# Mutational analysis of a minibinder against a LytTR-type domain protein

The target was an HTH LytTR-type domain-containing protein from Planococcaceae.

Target sequence: MEQLTASRFLTVRQEEDWKPLRLSAITHVESLHKKTWVYADGEAYSVSHPLKDLERRLPEDFVRIHRSFIVNLLAVERITRDLASNLVMVLVDGSELPVGQSYVAEVKRVLGM

Starting minibinder: SSEREREIRDLVEAMRKVGYSEEEIEIVKRTLEENEEGFPKINRKAWVLVAKVYRRIYWKRNQ

This is the structural model for those sequences.
């Protein structure tokens, strides 16, 4: 018997409250100003975990592409190059996130590039 | 703090050089100032703009 999984969540801060975000609503995670930011539905939320911890805890659709970014592959619209030939993830929310040079080989492997 | 104020001033100057509107600059400046002053709420939509501005202004420095 196949077990259907309930919606998975990542709990984030919302002011003084805690908010469970559905993983499917998350486009990317960013380290900025010594905080970890989770982006979902056009809004930024904070969490207390560094990217390293989230990278291990999030399911495989979430891939570290840069020292400052984890991306939800399901939110990627296309992968392109900037004028300097650096790989760039273009997300469904219009975000453009660079792939760090030391992450390129792994990103290509995961995405079959 | 005076270091934070300098960082905001430098960012605003860079935004003008890149061509951001004064409206966008005011949103970014206010959002960063509110965060520094310990407001209990951060404007979560405004922070998305802040993050995009940081990426555009400092993109090449982080490659």
């Amino acid at each position: 018997m196949e077990q259907l999984t309930a919606s998975r969540f990542l709990t984030v801060r919302q002011e003084e409250d805690w908010k469970p975000l559905r993983l499917s609503a998350i486009t990317h995670v960013e380290s900025l100003h010594k905080k970890t930011w989770v982006y979902a539905d056009g809004e930024a939320y904070s969490v207390s975990h560094p990217l390293k911890d989230l990278e291990r805890r999030l399911p495989e659709d979430f891939v570290r592409i840069h020292r400052s970014f984890i991306v939800n592959l399901l939110a990627v619209e296309r992968i392109t190059r900037d004028l300097a030939s650096n790989l760039v993830m273009v997300l469904v929310d219009g975000s453009e996130l660079p792939v760090g040079q030391s992450y390129v080989a792994e990103v290509k492997r995961v995405l079959g590039m | 703090s005076s270091e934070r104020e300098r960082e905001i001033r430098d960012l605003v100057e860079a935004m003008r050089k890149v061509g951001y509107s004064e409206e966008e600059i005011e949103i970014v400046k206010r959002t960063l100032e509110e965060n520094e002053e310990g407001f209990p709420k951060i404007n979560r939509k405004a922070w998305v703009l802040v993050a995009k501005v940081y990426r555009r202004i400092y993109w090449k420095r982080n490659q």

Every structure and binding outcome described here was computed, and none was measured.

## Round 1

Three binder mutations were combined: Asn35→Ser, Pro40→Asn and Ile42→His. The original residues only grazed the target, Asn35 at Lys35, Pro40 at Glu15 and Glu16, and Ile42 at Glu15 and Trp37. The set was predicted to be very harmful. No reliable complex emerged, and such faint contacts did not explain why.

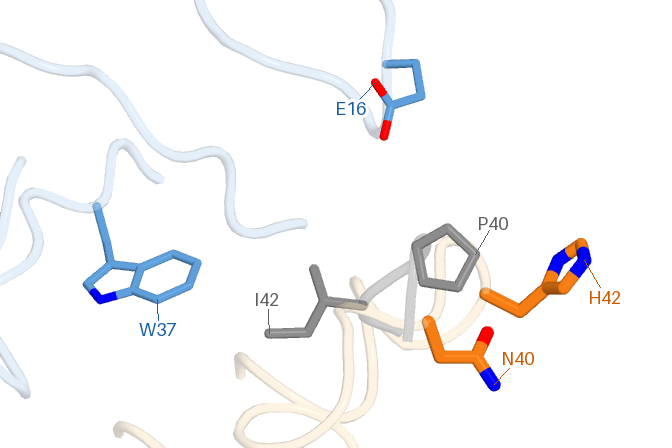
Ile42→His and Pro40→Asn overlaid on the earlier pose near target Glu16 and Trp37, with old side chains gray, new ones orange and target residues blue. Here and below, any dashes link polar atoms that lie close in one sampled model; the discussion ignores those that don't recur across predictions.

## Round 2

Thr31→Val and Asn35→Glu in the binder's second helix accompanied Val48→Ala in its third. Thr31 had no persistent contact, Asn35 brushed target Lys35, and Val48 rested on target Tyr39 and Glu43. By the model, this variant was far less likely to bind, and its placement was uncertain. Shortening Val48 may have removed useful packing, though that mutation was not isolated.

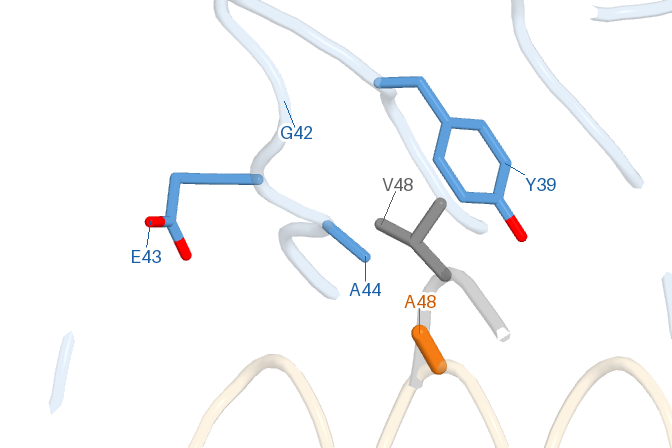
Val48→Ala beside target Tyr39, Gly42, Glu43 and Ala44.

## Round 3

Arg44→Tyr, Ala51→Lys and Arg55→Ser all altered the third helix. Arg44 had lain along target Gln14 and Glu43 to Tyr45, with salt bridges to Glu15 and Glu43 and a backbone hydrogen bond to Ala44. Ala51 touched target Tyr39, while Arg55 paired with target Glu30 and leaned on Phe69 and Leu97.

The predicted harm was large, leaving no credible pose. Lost salt bridges or crowding at position 51 could each have contributed.

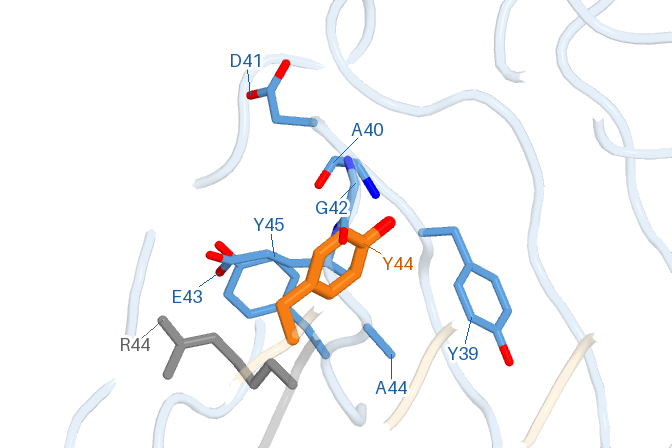
Arg44→Tyr overlaid on the earlier pose, alongside target Tyr39 to Tyr45.

## Round 4

Lys52→Arg was paired with Arg55→Tyr. Lys52 had skimmed target Asp93 and Ser95, and Arg55 held the salt bridge to target Glu30. Binding became much less likely in the model, which could not settle on a complex. The first mutation conserved charge, so suspicion fell on tyrosine, which cannot form a salt bridge.

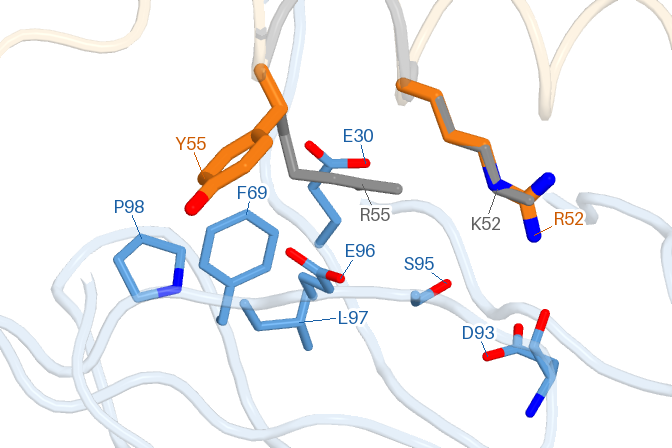
Arg55→Tyr and Lys52→Arg overlaid on the earlier pose, near target Glu30, Phe69, Asp93 and Ser95 to Pro98.

## Round 5

Pro40→Asp changed a binder loop residue that lay at the fringe of target Glu15 and Glu16. The mutation was predicted to be helpful, and the variant became the parent sequence. Asp40 made only glancing contact with target Glu15, and binder Lys41 lost its packing there. The contacts offered no explanation, although replacing proline frees the backbone and supplies an amide hydrogen for bonding.

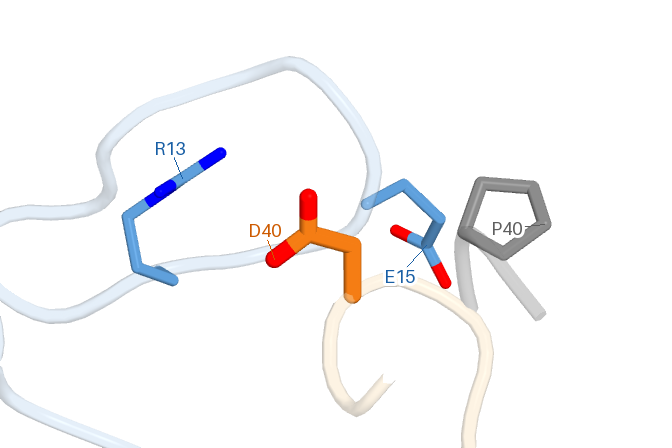
Pro40→Asp near target Arg13 and Glu15, with the old binder overlaid on the new pose.

## Round 6

Val48→Met and Ala51→Ser modified successive turns of the third helix. Both original residues touched target Tyr39, and Val48 also met target Glu43 and Ala44. The model judged the pair more likely to bind than the parent sequence, and both mutations were kept.

The binder shifted. Met48 packed against target His28 and Tyr39, and Ser51 hydrogen-bonded to target Glu30. Binder Asp40 gained a hydrogen bond to target Gln14, and binder Asn35 one to target Lys35, while Arg44 lost its salt bridge to target Glu43 and its hold on target Ala44. A flexible hydrophobic chain and a small hydroxyl group apparently suited this partly aromatic, partly acidic surface, but their contributions could not be separated.

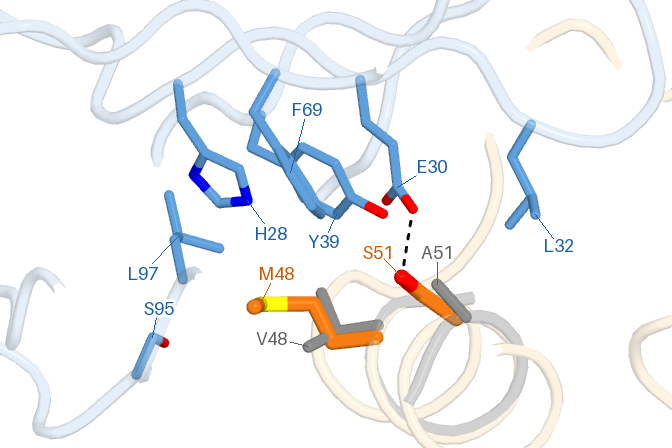
Val48→Met and Ala51→Ser near target His28, Glu30 and Tyr39, with the old binder overlaid on the new pose.

## Round 7

Lys41→Glu, in the binder's strand, was combined with Arg55→Tyr. Lys41 had rested against target Gln14, Glu43 and Tyr45, and Arg55 against target Phe69 and Pro98. The combination was predicted to be strongly harmful and yielded no dependable pose. Glutamate may have been repelled by target Glu43, although tyrosine at 55 had also featured in an earlier setback.

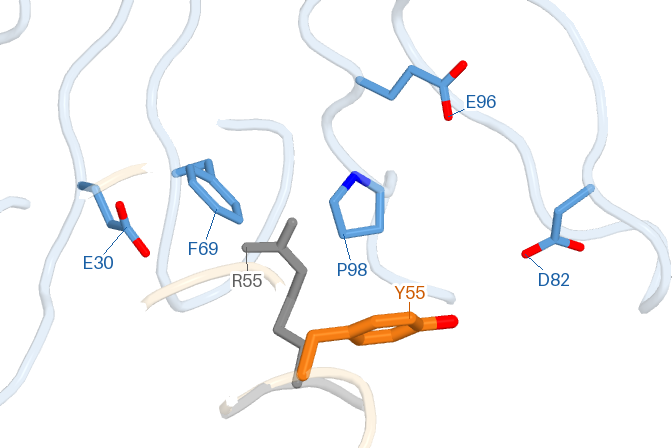
Arg55→Tyr overlaid on the earlier pose, near target Glu30, Phe69, Glu96 and Pro98.

## Round 8

The mutations were Leu32→Ile, Ile42→Val and Met48→Phe. Binder Leu32 had packed on target His33, and Met48 on target His28 and Tyr39. Ile42 touched target Trp37 and shared a backbone hydrogen bond with target Ala44. This variant was much less likely to bind, according to the model.

In the shifted pose, Ile32 scarcely reached target His33, and Val42 kept target Trp37 but not the backbone bond. Phe48 lay against target Tyr39, Gly42 and Glu43, while binder Asp40 lost its bonds to target Gln14 and Ser46. Retaining hydrophobicity was evidently insufficient, perhaps because the new shapes disturbed the backbone pairing.

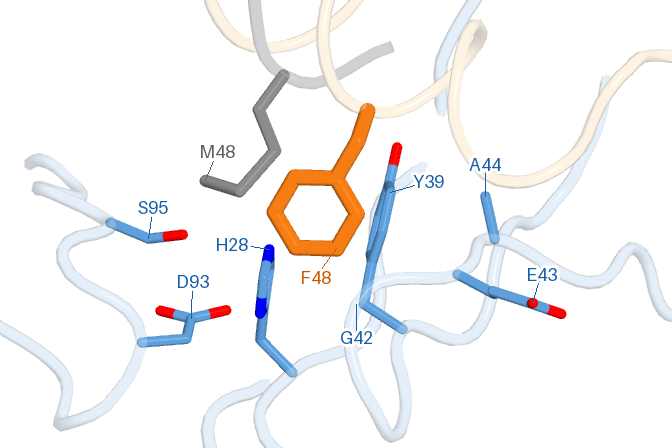
Met48→Phe among target His28, Tyr39, Gly42 and Glu43.

## Round 9

Phe39→Trp enlarged a binder loop residue in marginal contact with target Trp37. The model rated it very harmful and found no convincing arrangement. That slight contact did not account for the result, but the larger ring may have distorted the loop.

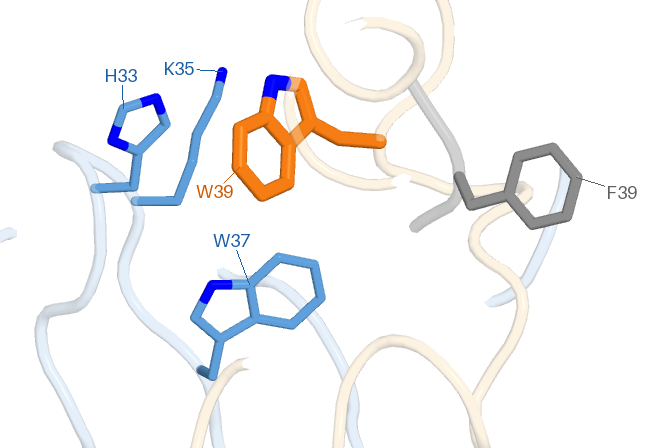
Phe39→Trp near target His33, Lys35 and Trp37.

## Round 10

Val12→Ala, Ile42→Glu and Arg44→Ala were introduced together. Val12 had no lasting target contact, whereas Ile42 engaged target Trp37 and the backbone of Ala44. Arg44 by then packed on target Thr27, Tyr39, Gly42 and Glu43, hydrogen-bonded to Thr27 and the backbones of Asp41 and Gly42, and formed a salt bridge with Asp93.

Modelled binding became far less likely, with no trustworthy pose. Placing a charge against target Trp37 was one plausible cause, and truncating the arginine was another.

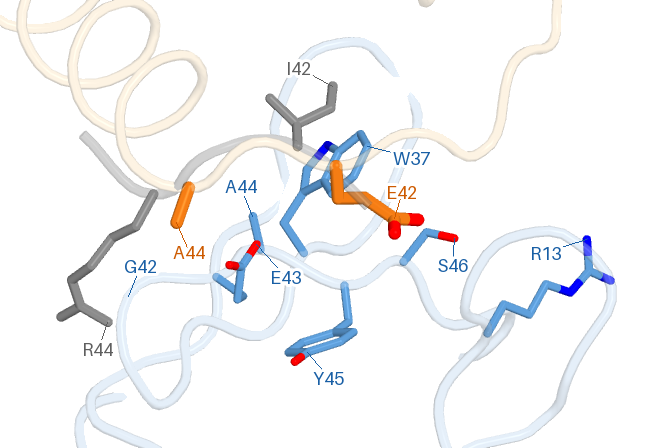
Arg44→Ala and Ile42→Glu near target Trp37 and Gly42 to Ser46.

## Round 11

Asn35→Val replaced a second-helix residue that hydrogen-bonded to target Lys35. The substitution proved helpful in the prediction and entered the parent sequence. Val35 packed against target Trp37, binder Glu36 gained a hydrogen bond to target His33, and binder Tyr54 moved its packing from target His33 to Leu32. Covering the indole ring with a compact nonpolar group was probably worth more than exposed hydrogen bonds, for which water competes.

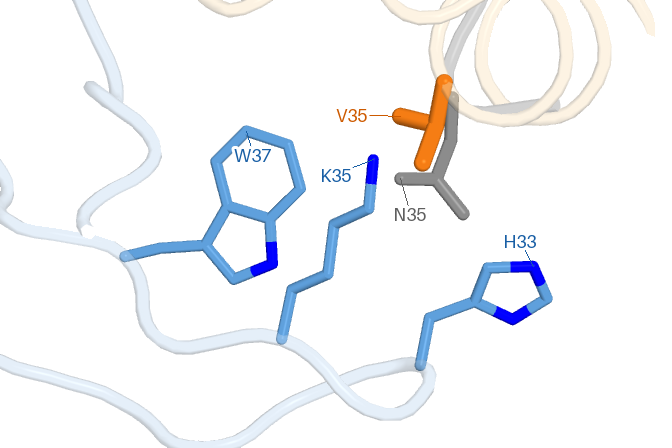
Asn35→Val beside target His33, Lys35 and Trp37.

## Round 12

Val35→Arg exchanged the valine on target Trp37 for a long, charged residue. A large harmful effect was predicted, and the binder could no longer be placed with confidence. Arginine presumably sacrificed the close nonpolar fit while bringing positive charge near target Lys35.

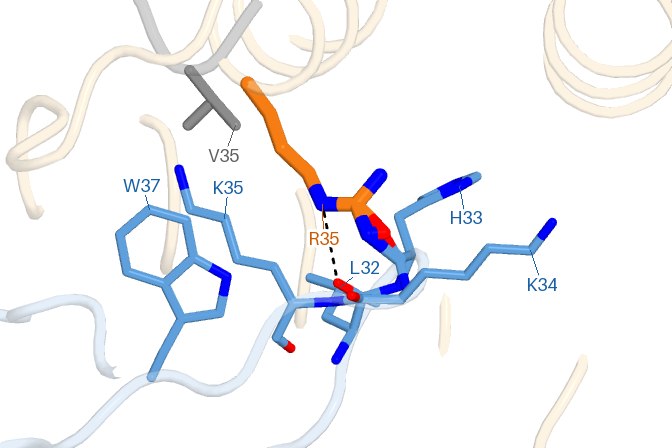
Val35→Arg near target Leu32 to Lys35 and Trp37.

## Round 13

Lys41→Glu and Arg55→Glu reversed two binder charges. Lys41 had lain on target Glu43 and Tyr45, while Arg55 bonded to the backbone of target Glu96 and touched Pro98. The model made binding much less likely and gave no firm pose. Both new carboxylates would have approached target glutamates, suggesting repulsion at either site or both.

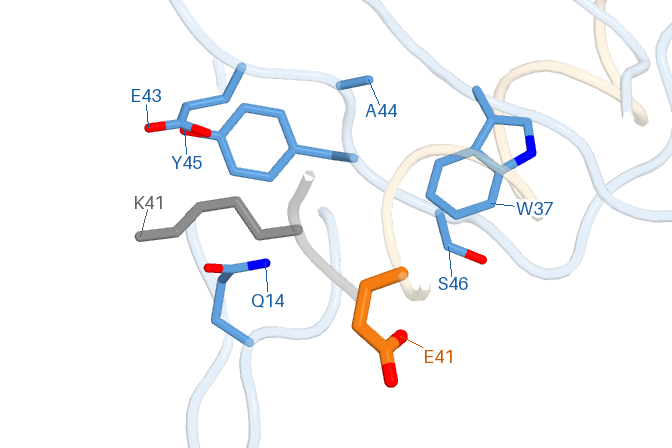
Lys41→Glu overlaid on the earlier pose, near target Gln14, Glu43 and Tyr45.

## Round 14

Glu36→Ser and Ser51→Leu altered residues that hydrogen-bonded to target His33 and Glu30, respectively. Together they were predicted to be severely harmful, and the complex was left undefined. Serine may have been too short to reach the histidine, while leucine offered the glutamate bulk without a hydrogen-bond donor.

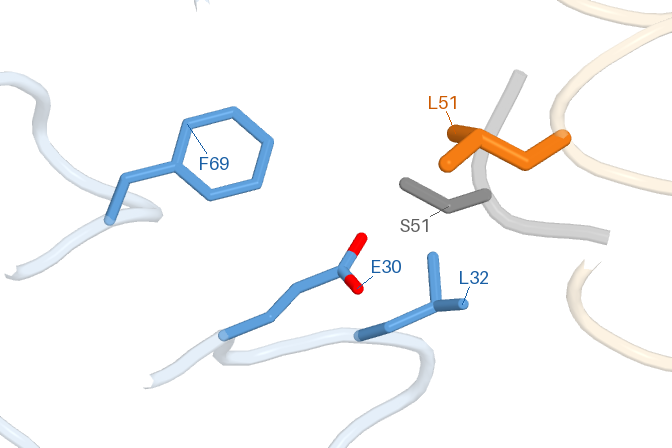
Ser51→Leu beside target Glu30, Leu32 and Phe69.

## Round 15

Val35→Glu, Asp40→Pro and Ile42→Asp spanned the second helix, loop and strand. Val35 and Ile42 had both covered target Trp37, and Ile42 paired with the backbone of target Ala44. Asp40 bonded to target Gln14 and to the backbones of Glu15 and Ser46. By the model, the variant was far less likely to bind than the parent sequence.

The pose moved, and Glu35 formed a salt bridge with target Lys35. However, Pro40 merely brushed target Glu15, Asp42 made no stable contact, and binder Glu36 and Lys41 lost their partners. The new ion pair apparently could not repay the lost aromatic packing and backbone bonds.

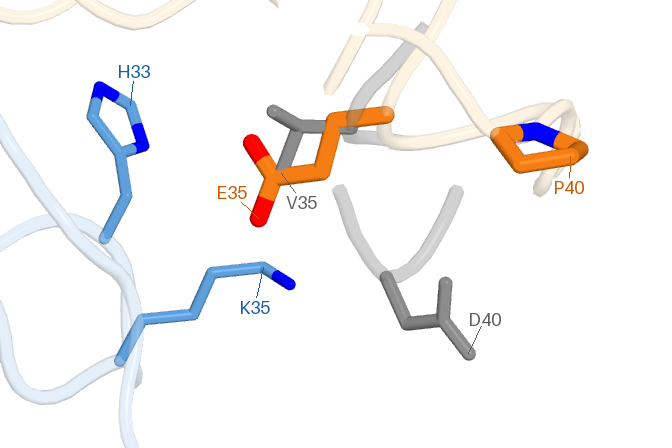
Asp40→Pro and Val35→Glu with target His33 and Lys35, the old binder overlaid on the new pose.

## Round 16

Ser51→Lys changed only the serine bonded to target Glu30. The prediction was of substantial harm, with no well-defined complex. Lysine complements glutamate in charge, so size was the likelier problem, consistent with the earlier variants carrying lysine or leucine here.

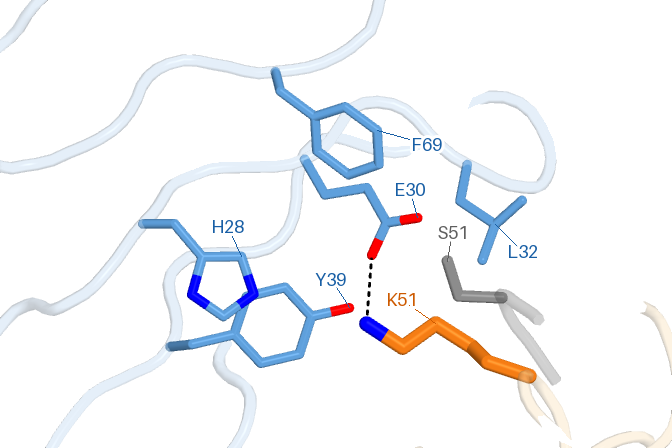
Ser51→Lys among target His28, Glu30, Leu32, Tyr39 and Phe69.

## Round 17

Glu36→Asn, Asn43→Pro and Arg44→Ala were tested together. Glu36 had bonded to target His33, and Asn43 lightly touched target Gly42 and Glu43. Arg44 retained its network, including target Thr27, Gly42 and Asp93. The trio was predicted to be helpful, and all three mutations were retained.

Asn36 preserved the bond to target His33, and Pro43 remained peripheral. Binder Ala44 still packed on target Tyr39, Gly42 and Glu43 and kept the backbone bond to Gly42. Val35 gained contact with target His33, and Met48 exchanged target His28 for Ser95. Proline may have stiffened the approach to the third helix, but no mutation could be credited alone. The arginine side chain was dispensable here, which cast suspicion on its companions in round 10.

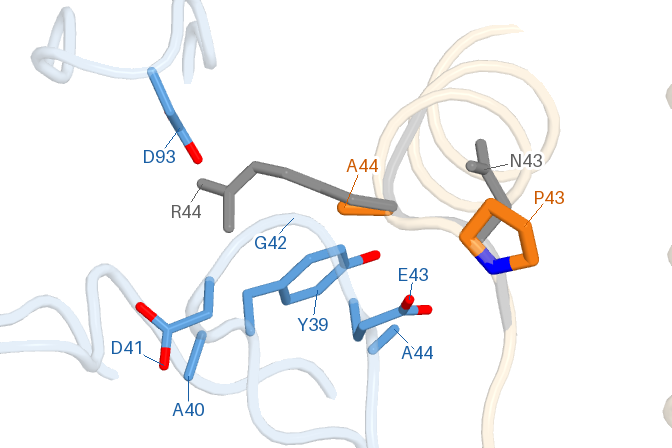
Arg44→Ala and Asn43→Pro near target Tyr39 to Ala44 and Asp93.

## The resulting design and the target's preferences

The best design came from round 17. It had a confidently modelled interface and was predicted to be far more likely to bind than the starting minibinder.

Final sequence: SSEREREIRDLVEAMRKVGYSEEEIEIVKRTLEEVNEGFDKIPAKAWMLVSKVYRRIYWKRNQ

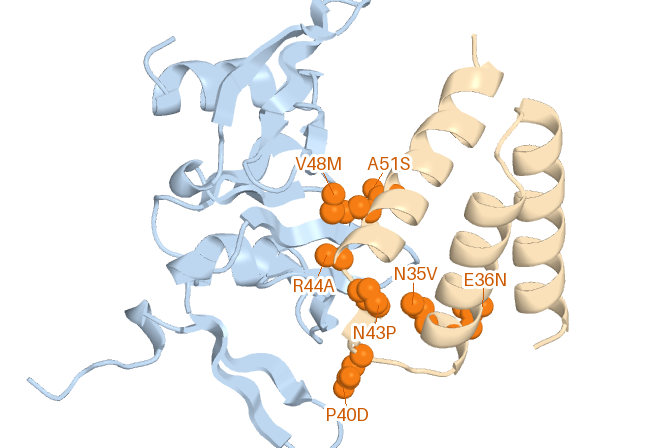
The final complex, with the target pale blue, the binder pale orange and side chains differing from the start as orange spheres.

The predictions favored nonpolar cover for target Trp37 and Tyr39, supplied by binder Val35, Ile42, Ala44, Trp47 and Met48. Beside this patch, binder residues 40, 42 and 44 paired backbone to backbone with target Ser46, Ala44 and Gly42, with aspartate preferred to proline at 40. A small donor, serine, suited position 51 opposite target Glu30. Binder Leu32, Asn36 and Tyr54 surrounded target His33, although Tyr54, like Trp47, was never varied.

The predictions also favored keeping Lys41 near target Glu43 and Arg55 near target Glu96, though both were changed only in combinations. The clearest things to avoid were arginine at 35, tryptophan at 39 and lysine at 51, each predicted to be very harmful alone. Combined mutations further argued against acidic residues at 35, 41, 42 and 55, and against replacing the flexible Met48 with a rigid ring.